# Mutating a nanobody against a DUF5615 family PIN-like protein

The target is a bacterial DUF5615 family PIN-like protein: MKLVVDESVDAGIVRALRLEGHEVLFVDEIAPGSPDVRVLAMAADHAAPLVTADKDFGELVFRQGKAHFGVLLLRLYGLREAEKAELVVSAMRSHGAEFPGAFSVLTPETLRIRPITTA

Starting nanobody, numbered sequentially: QVQLQESGGGLVQAGGSLRLSCAASGGTSGIKIMGWFRQAPGKEREFVAASNLRDGSTYYADSVRGRFTISRDNAKNTVYLEMNSLKPEDTAVYYCAAFVRDSGGSEGDYGYFFWGQGTQVTVSS

Computed backbone of the complex, before any changes:
């Protein structure tokens, strides 16, 4: 699956996603320092969900109505990088097709998926 | 406003094939991506496939890669989904979607999803 991953996400998570066969566009590698609005637009242009640990993307989506093709927000603070990577890879295996067109939040305990709808 | 019209759904036996069509009309000049989502009863809506109408790039969910093919006819503002090797788990309502980008200058871009009414695909075992 194609994913855009912003600079807030640990490099170990990016590496694990690539080992699973996902095509990861990591912003730190291709457009470092890009503003959040540009990162969100980049993901939308690739028909790819954005994976981020930066909760400010919620503001862009819900309050400002910025265009997106899905956001997976990681709230995994306090876990070791390998544990974070395992959780993210597991979420992609089980629910990856549900992330496009949704705003989703992954914690160590839950995955919440909020579809973007016109209704 | 963009309107999307799906066609081609129906009942098919496992291992069979179907071809879905989705034609866009109305204000179509801003459409950047067209594609397909599906929703089975009691499940969340899931991504199936999309095509970037500007550069021809295609994107697939892992569950359909190698079995489904998205294609486009830009002159008709239409995308097609060729579904092969169909399985009972492919049974769902298939929705056409269009992602429209509206440039907002330095404030960033705004975008909207437009959805078709859906077409039923049923794969019998």
């Amino acid at each position: 699956m194609k994913l855009v991953v912003d600079e807030s996400v640990d490099a170990g998570i990016v590496r694990a996603l690539r080992l699973e066969g996902h095509e990861v566009l990591f912003v730190d590698e291709i457009a470092p320092g890009s503003p959040d609005v540009r990162v969100l637009a980049m993901a939308a242009d690739h028909a790819a969900p954005l994976v981020t640990a930066d909760k400010d993307f919620g503001e862009l989506v819900f309050r400002q109505g910025k265009a997106h093709f899905g956001v997976l927000l990681l709230r995994l603070y306090g876990l070791r990088e390998a544990e974070k990577a395992e959780l993210v890879v597991s979420a992609m295996r089980s629910h990856g097709a549900e992330f496009p067109g949704a705003f989703s939040v992954l914690t160590p305990e839950t995955l919440r998926i909020r579809p973007i709808t016109t209704a | 406003q963009v309107q999307l019209q799906e066609s081609g759904g129906g009942l098919v036996q496992a291992g069979g094939s179907l071809r879905l069509s989705c034609a866009a009309s109305g204000g179509t000049s801003g459409i950047k991506i067209m594609g397909w989502f599906r929703q089975a009863p009691g499940k969340e809506r899931e991504f199936v496939a999309a095509s970037n109408l500007r550069d021809g790039s295609t994107y697939y969910a892992d569950s359909v890669r190698g079995r489904f093919t998205i294609s486009r006819d830009n002159a008709k503002n239409t995308v097609y989904l060729e579904m092969n090797s169909l399985k009972p788990e492919d049974t769902a309502v298939y929705y056409c979607a269009a992602f429209v980008r509206d440039s907002g200058g330095s404030e960033g871009d705004y975008g909207y999803f437009f959805w078709g009414q859906g077409t039923q695909v049923t794969v019998s075992s």

All structures and binding outcomes here are predictions, with no experimental measurements behind them.

## The CDRs and the target surface around Phe69

Step 1 was F99V in CDR3, where the nanobody's phenylalanine rested against target Ala44 and Ala67. The result was a better predicted binder, which became the parent. Val99 met target Phe69 instead, and framework Trp115 gained a hydrogen bond to the target's Ile116 backbone. Hydrogen bonds to target Lys66 and a contact with Ala47 were lost, so the contacts don't clearly explain the gain.

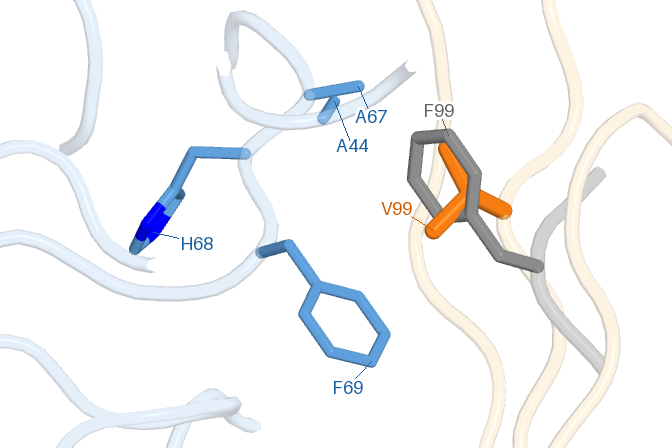
F99V near target Ala44, Ala67 and Phe69, with the old side chain gray, the new one orange and target residues blue. Dashes in these pictures mark polar contacts in a single prediction; only those that persist from model to model count as bonds in the text.

Step 2 combined N52D/R101H/F113H. CDR2's Asn52 hydrogen-bonded to the target's Asp45 backbone, while in CDR3 Arg101 had no stable partner and Phe113 lay against target Phe69, Gly101 and Ile116. Predicted affinity was far lower than the parent's, and the complex could not be modelled reliably. Acid near Asp45 or polar histidine on a hydrophobic patch could each have hurt.

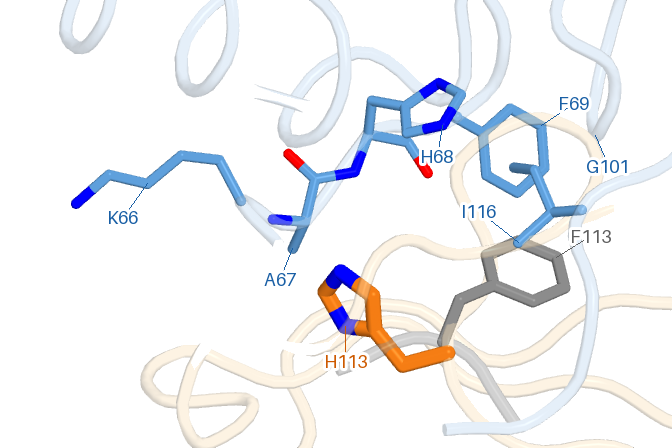
F113H overlaid on the parent's pose, with target Phe69, Gly101 and Ile116.

Step 3, I33K, replaced a CDR1 isoleucine touching target Asp45. I read the prediction as a large loss for binding, with no dependable pose. An acidic neighbor might seem to invite lysine, but this spot probably suits a compact, nonpolar side chain.

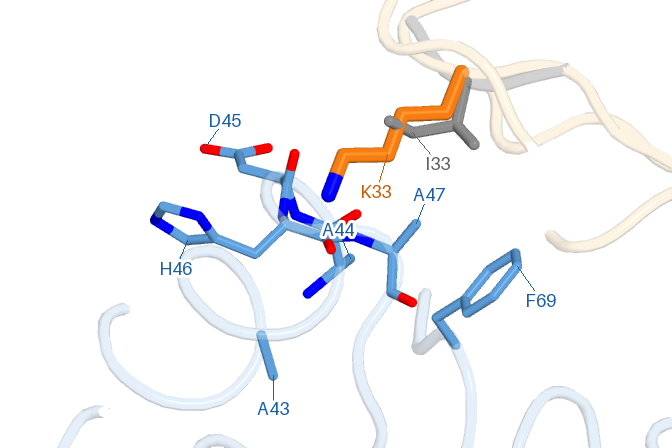
I33K overlaid on the parent's pose, near target Asp45, Ala47 and Phe69.

Step 4, F113W, enlarged the ring that met target Phe69, Gly101 and Ile116. Computed affinity turned out far lower, and the binding mode became uncertain. The indole may have been too bulky.

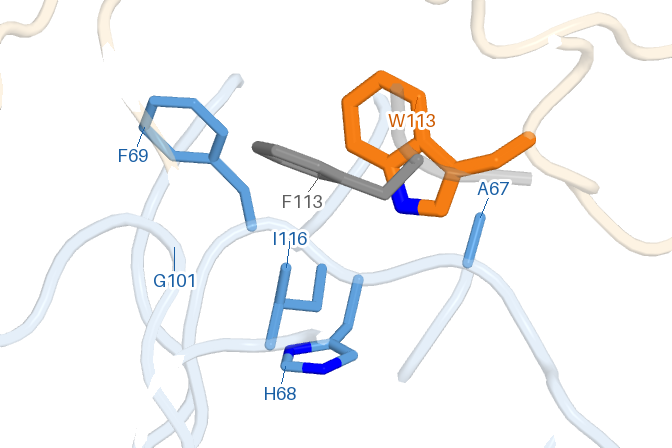
F113W beside target Phe69, Gly101 and Ile116.

Step 5 was K32N/I33V/R54K. In CDR1, Lys32 formed a salt bridge with target Asp45 and Ile33 leaned on the same residue; CDR2's Arg54 had no lasting contact. The predicted consequence for complex formation was a gain, making this the new parent. Asn32 hydrogen-bonded to Asp45, Val33 grazed target Ala44, Asp45, Ala47 and Phe69, and Lys54 stayed free. Shorter CDR1 side chains may have fitted more easily, though no mutation was isolated.

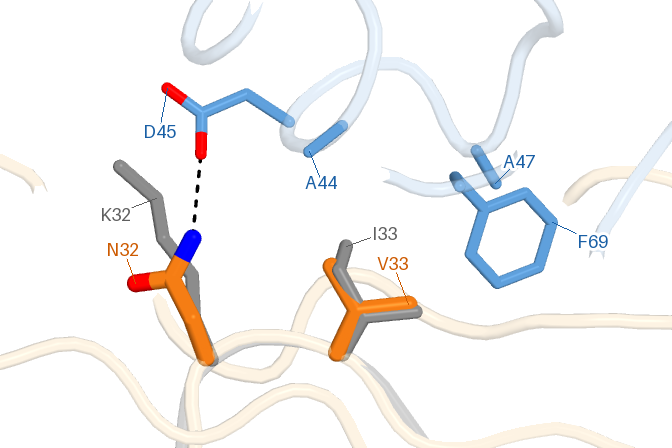
K32N and I33V with target Ala44, Asp45, Ala47 and Phe69.

## CDR3 and the helix carrying Asp45

Step 6, Y112D, changed a CDR3 tyrosine that only brushed target Ala67 and Ala119. This was probably a much worse binder, going by the prediction, which found no convincing complex. Such light contacts hardly explain that; perhaps the ring supported the loop's shape.

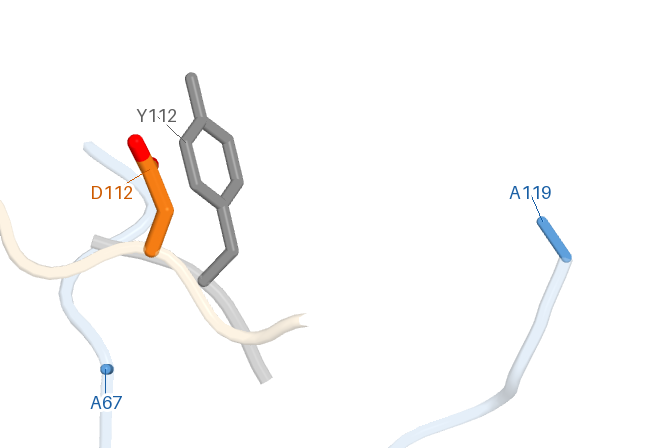
Y112D near target Ala67 and Ala119.

Step 7 was N32K/V99F/E107Y. Asn32 hydrogen-bonded to target Asp45, Val99 touched Phe69, and CDR3's Glu107 just reached Val37. The trio made a far worse predicted binder. Lys32 only skimmed Asp45 without recovering its salt bridge, Phe99 returned to Ala44 and Ala67, and Tyr107 remained marginal. Undoing earlier changes may have contributed, but I can't separate that from E107Y.

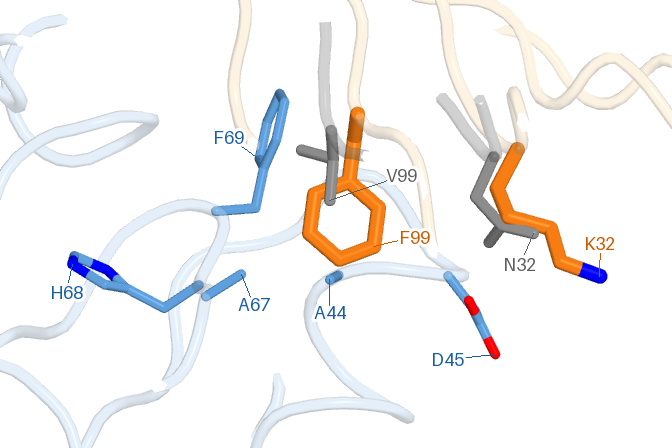
N32K and V99F with target Ala44, Asp45, Ala67 and Phe69.

Step 8, R101N, removed an arginine that by now lay against target Ala41, hydrogen-bonded to its backbone and formed a salt bridge with Asp45. Against the parent, modelled affinity was much lower, with no trustworthy pose. Short, neutral asparagine presumably could replace neither the packing nor the charge.

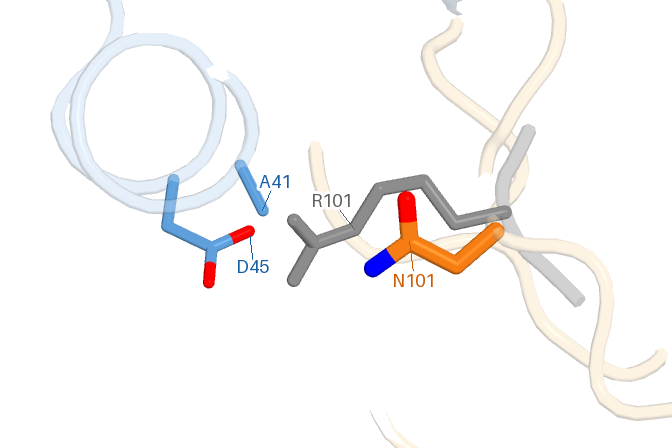
R101N beside target Ala41 and Asp45.

## Position 113 and the target's Phe69 and Ile116

Step 9, F113Y, added a hydroxyl to the ring contacting target Phe69, Gly101 and Ile116. The way I see it, this was a heavy predicted loss, and the nanobody had no clear placement. The hydroxyl may have lacked room or a polar partner.

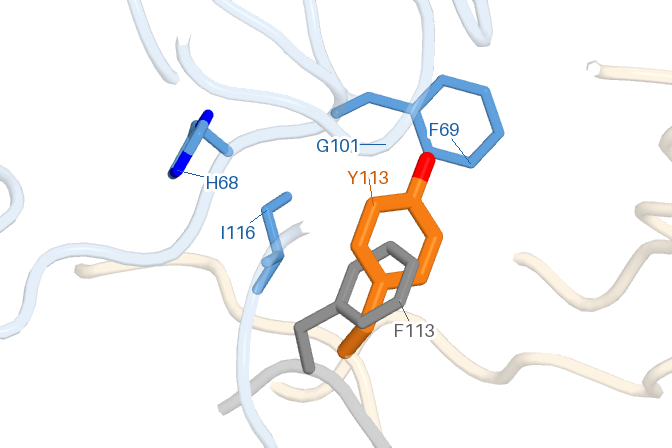
F113Y overlaid on the parent's pose, with target Phe69, Gly101 and Ile116.

Step 10, F113L, offered the same target residues an aliphatic side chain. Predicted affinity came out lower, though less drastically. Leu113 kept only Ile116, while framework Arg45 gained a hydrogen bond to the target's Gly101 backbone. Leucine apparently supplied the hydrophobicity without the ring's reach.

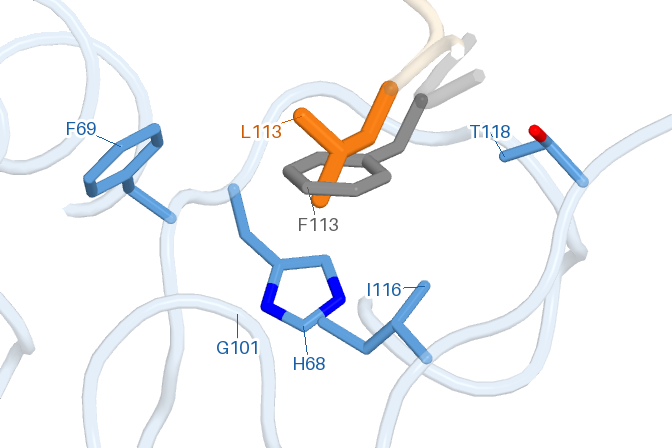
F113L with target Phe69, Gly101 and Ile116.

Step 11, F113E, put an acid in place of that same phenylalanine. For complex formation, the computed consequence was a large loss, leaving no reliable pose. Burying a carboxylate against nonpolar groups was probably too costly.

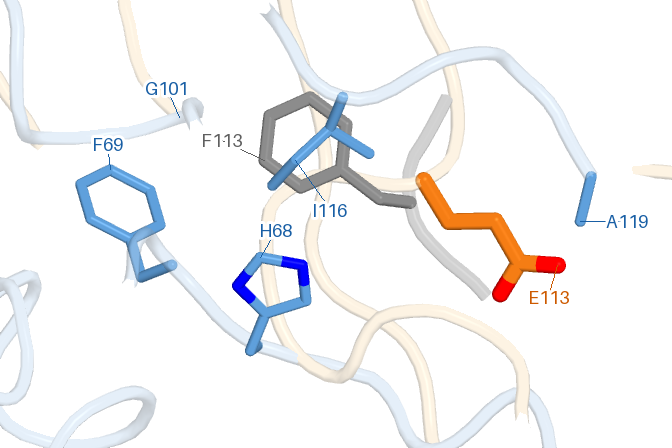
F113E overlaid on the parent's pose, near target Phe69, Gly101 and Ile116.

## The contacts along Val37 to Ala47

Step 12 was N32T/D109P/Y112F. Asn32 bonded to target Asp45, CDR3's Asp109 sat against Ala41, and Tyr112 lightly met Ala67 and Ala119. The prediction pointed to a much worse binder, without a settled complex. Proline may have distorted CDR3, though either other mutation could have mattered too.

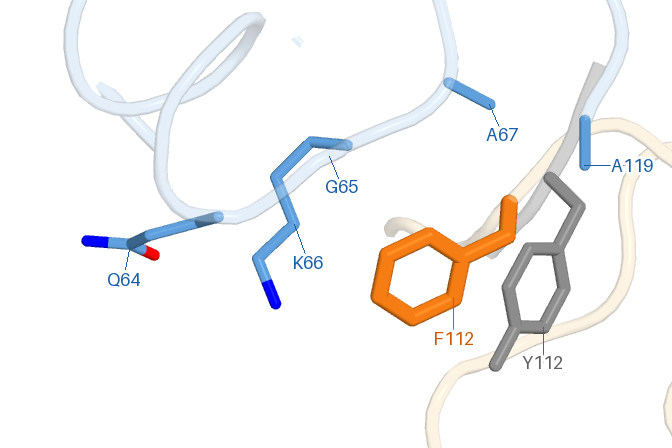
Y112F near target Lys66, Ala67 and Ala119.

Step 13, E107D, shortened the acid that grazed target Val37. Predicted binding was essentially unchanged, so the parent stayed. Asp107 formed a salt bridge with target Arg38, but an exposed ion pair often repays little more than the cost of displacing water.

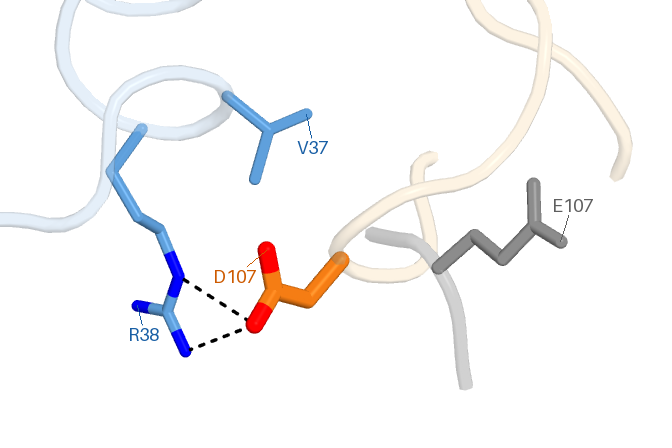
E107D with target Val37 and Arg38, the parent overlaid on the new pose.

Step 14, R101W, again replaced the arginine engaging target Ala41 and Asp45. Expected affinity was far below the parent's, and no credible pose emerged. Tryptophan lacked the charge and may have fitted poorly against the helix.

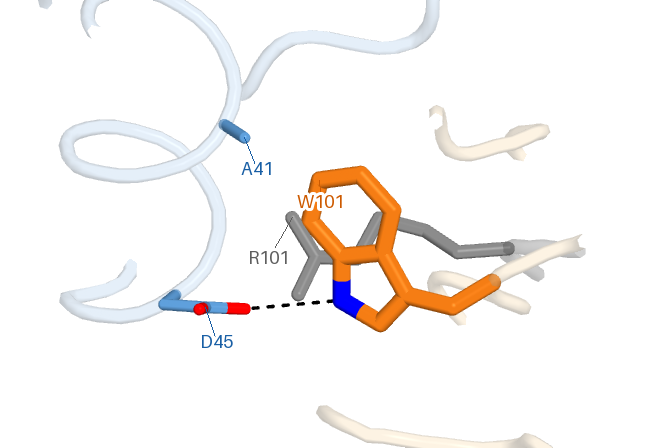
R101W beside target Ala41 and Asp45.

Step 15 was R101Y/E107K/D109N. Arg101 held target Ala41 and Asp45, Glu107 skimmed Val37, and Asp109 touched Ala41. To my eye, this was a non-event for predicted binding, and the parent was kept. Tyr101 lay against Ala41 and Ala67, Lys107 brushed target Lys66, and Asn109 made a backbone hydrogen bond with that lysine. These contacts may have offset the missing salt bridge, which was dispensable in this combination.

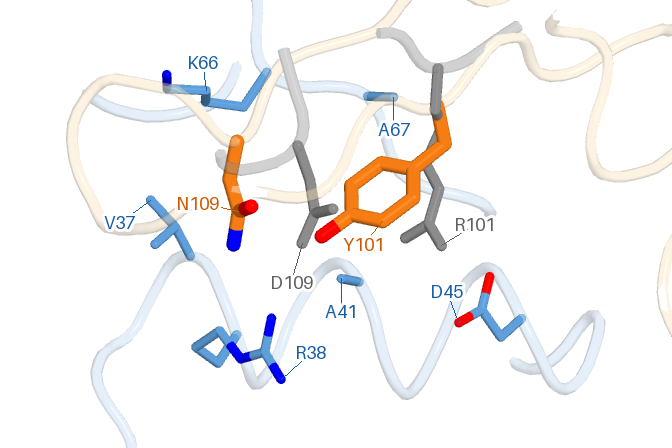
R101Y and D109N with target Ala41, Asp45, Lys66 and Ala67.

Step 16 was V33I/Y59D/V100T. Val33 lightly touched target Ala44, Asp45, Ala47 and Phe69; CDR2's Tyr59 covered Lys2, His46 and Ala47; and CDR3's Val100 grazed Ala67. Modelled affinity ended up far lower, with the pose unresolved. I suspect the loss of Tyr59's broad ring, but it was never tested alone.

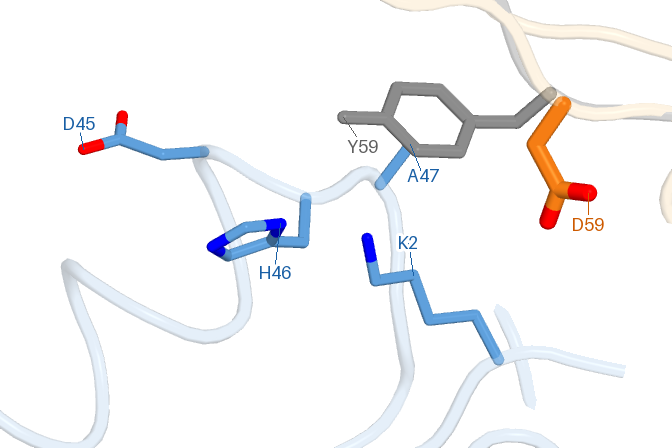
Y59D overlaid on the parent's pose, with target Lys2, His46 and Ala47.

Step 17, V99Y, replaced the valine touching target Phe69. The computed effect on complex formation was a gain, and this became the parent. Tyr99 reached target Ala44 and Ala67, while the nanobody's Val33 settled against Phe69. Together they may have covered the patch better, although the contacts don't explain why tyrosine fared better than phenylalanine, which had met the same alanines.

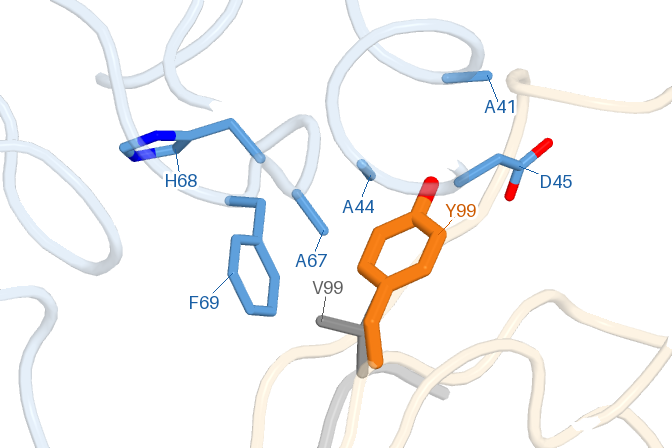
V99Y with target Ala44, Ala67 and Phe69.

Step 18 was V33S/R101Y/E107Y. Val33 contacted target Asp45 and Phe69, Arg101 met Ala41 and paired with Asp45, and Glu107 now paired with Arg38. The prediction suggested a far worse binder, in a different pose. Ser33 hydrogen-bonded to target Glu59 and touched Phe62, Tyr101 met Lys55, and Tyr107 lay among target Arg75, Tyr77, Thr107 and Pro108. Removing a hydrophobic contact along with the salt bridges may have let the original site go.

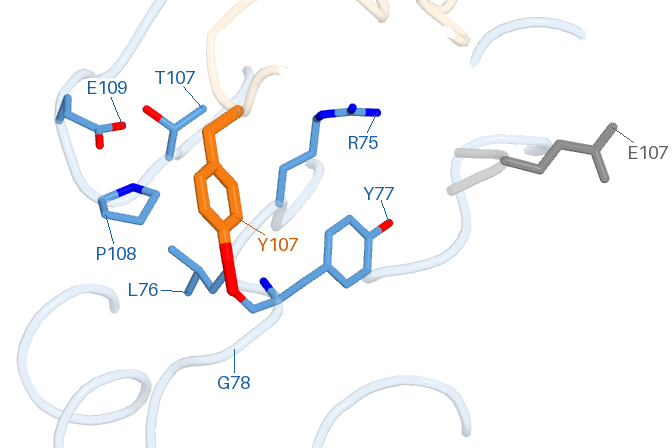
E107Y with target Arg75, Tyr77, Thr107 and Pro108, the parent overlaid on the new pose.

## The whole interface

The best design came from step 17 and carried K32N/I33V/R54K/F99Y. It was predicted to bind far better than the start, with moderate confidence in the modelled interface.

Final nanobody: QVQLQESGGGLVQAGGSLRLSCAASGGTSGINVMGWFRQAPGKEREFVAASNLKDGSTYYADSVRGRFTISRDNAKNTVYLEMNSLKPEDTAVYYCAAYVRDSGGSEGDYGYFFWGQGTQVTVSS

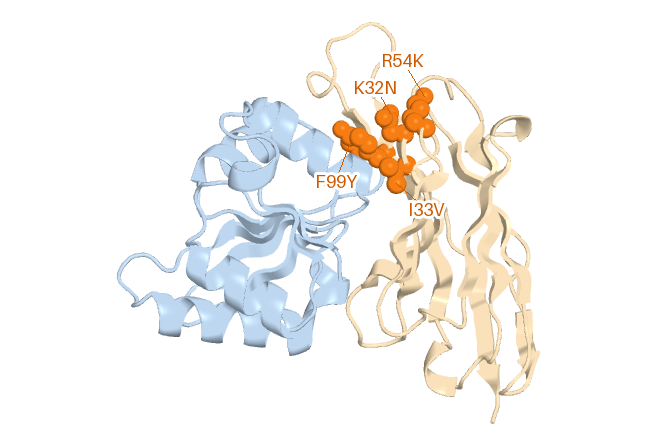
The final complex, with the target pale blue, the nanobody pale orange and side chains differing from the start as orange spheres.

The predictions favored hydrophobic coverage of target Phe69 and its neighbors. On the nanobody, that meant phenylalanine at 113, where every substitute tested alone did worse, compact valine at 33, and tyrosine at 99 against the target's alanines. Framework Phe37, Phe47 and Trp115 also lined the interface but were never varied.

Along the target's helix, the models favored Arg101 reaching Ala41 and Asp45, though tyrosine passed in one combination. Asn32, Asn52 and Tyr59 looked worth keeping, on evidence from grouped mutations only. Position 107 accepted either acid near target Arg38, with no predicted benefit from switching.

The predictions argued against polar, charged or larger side chains at 113, lysine at 33, asparagine or tryptophan at 101, and aspartate at 112, even though Tyr112 hardly met the target.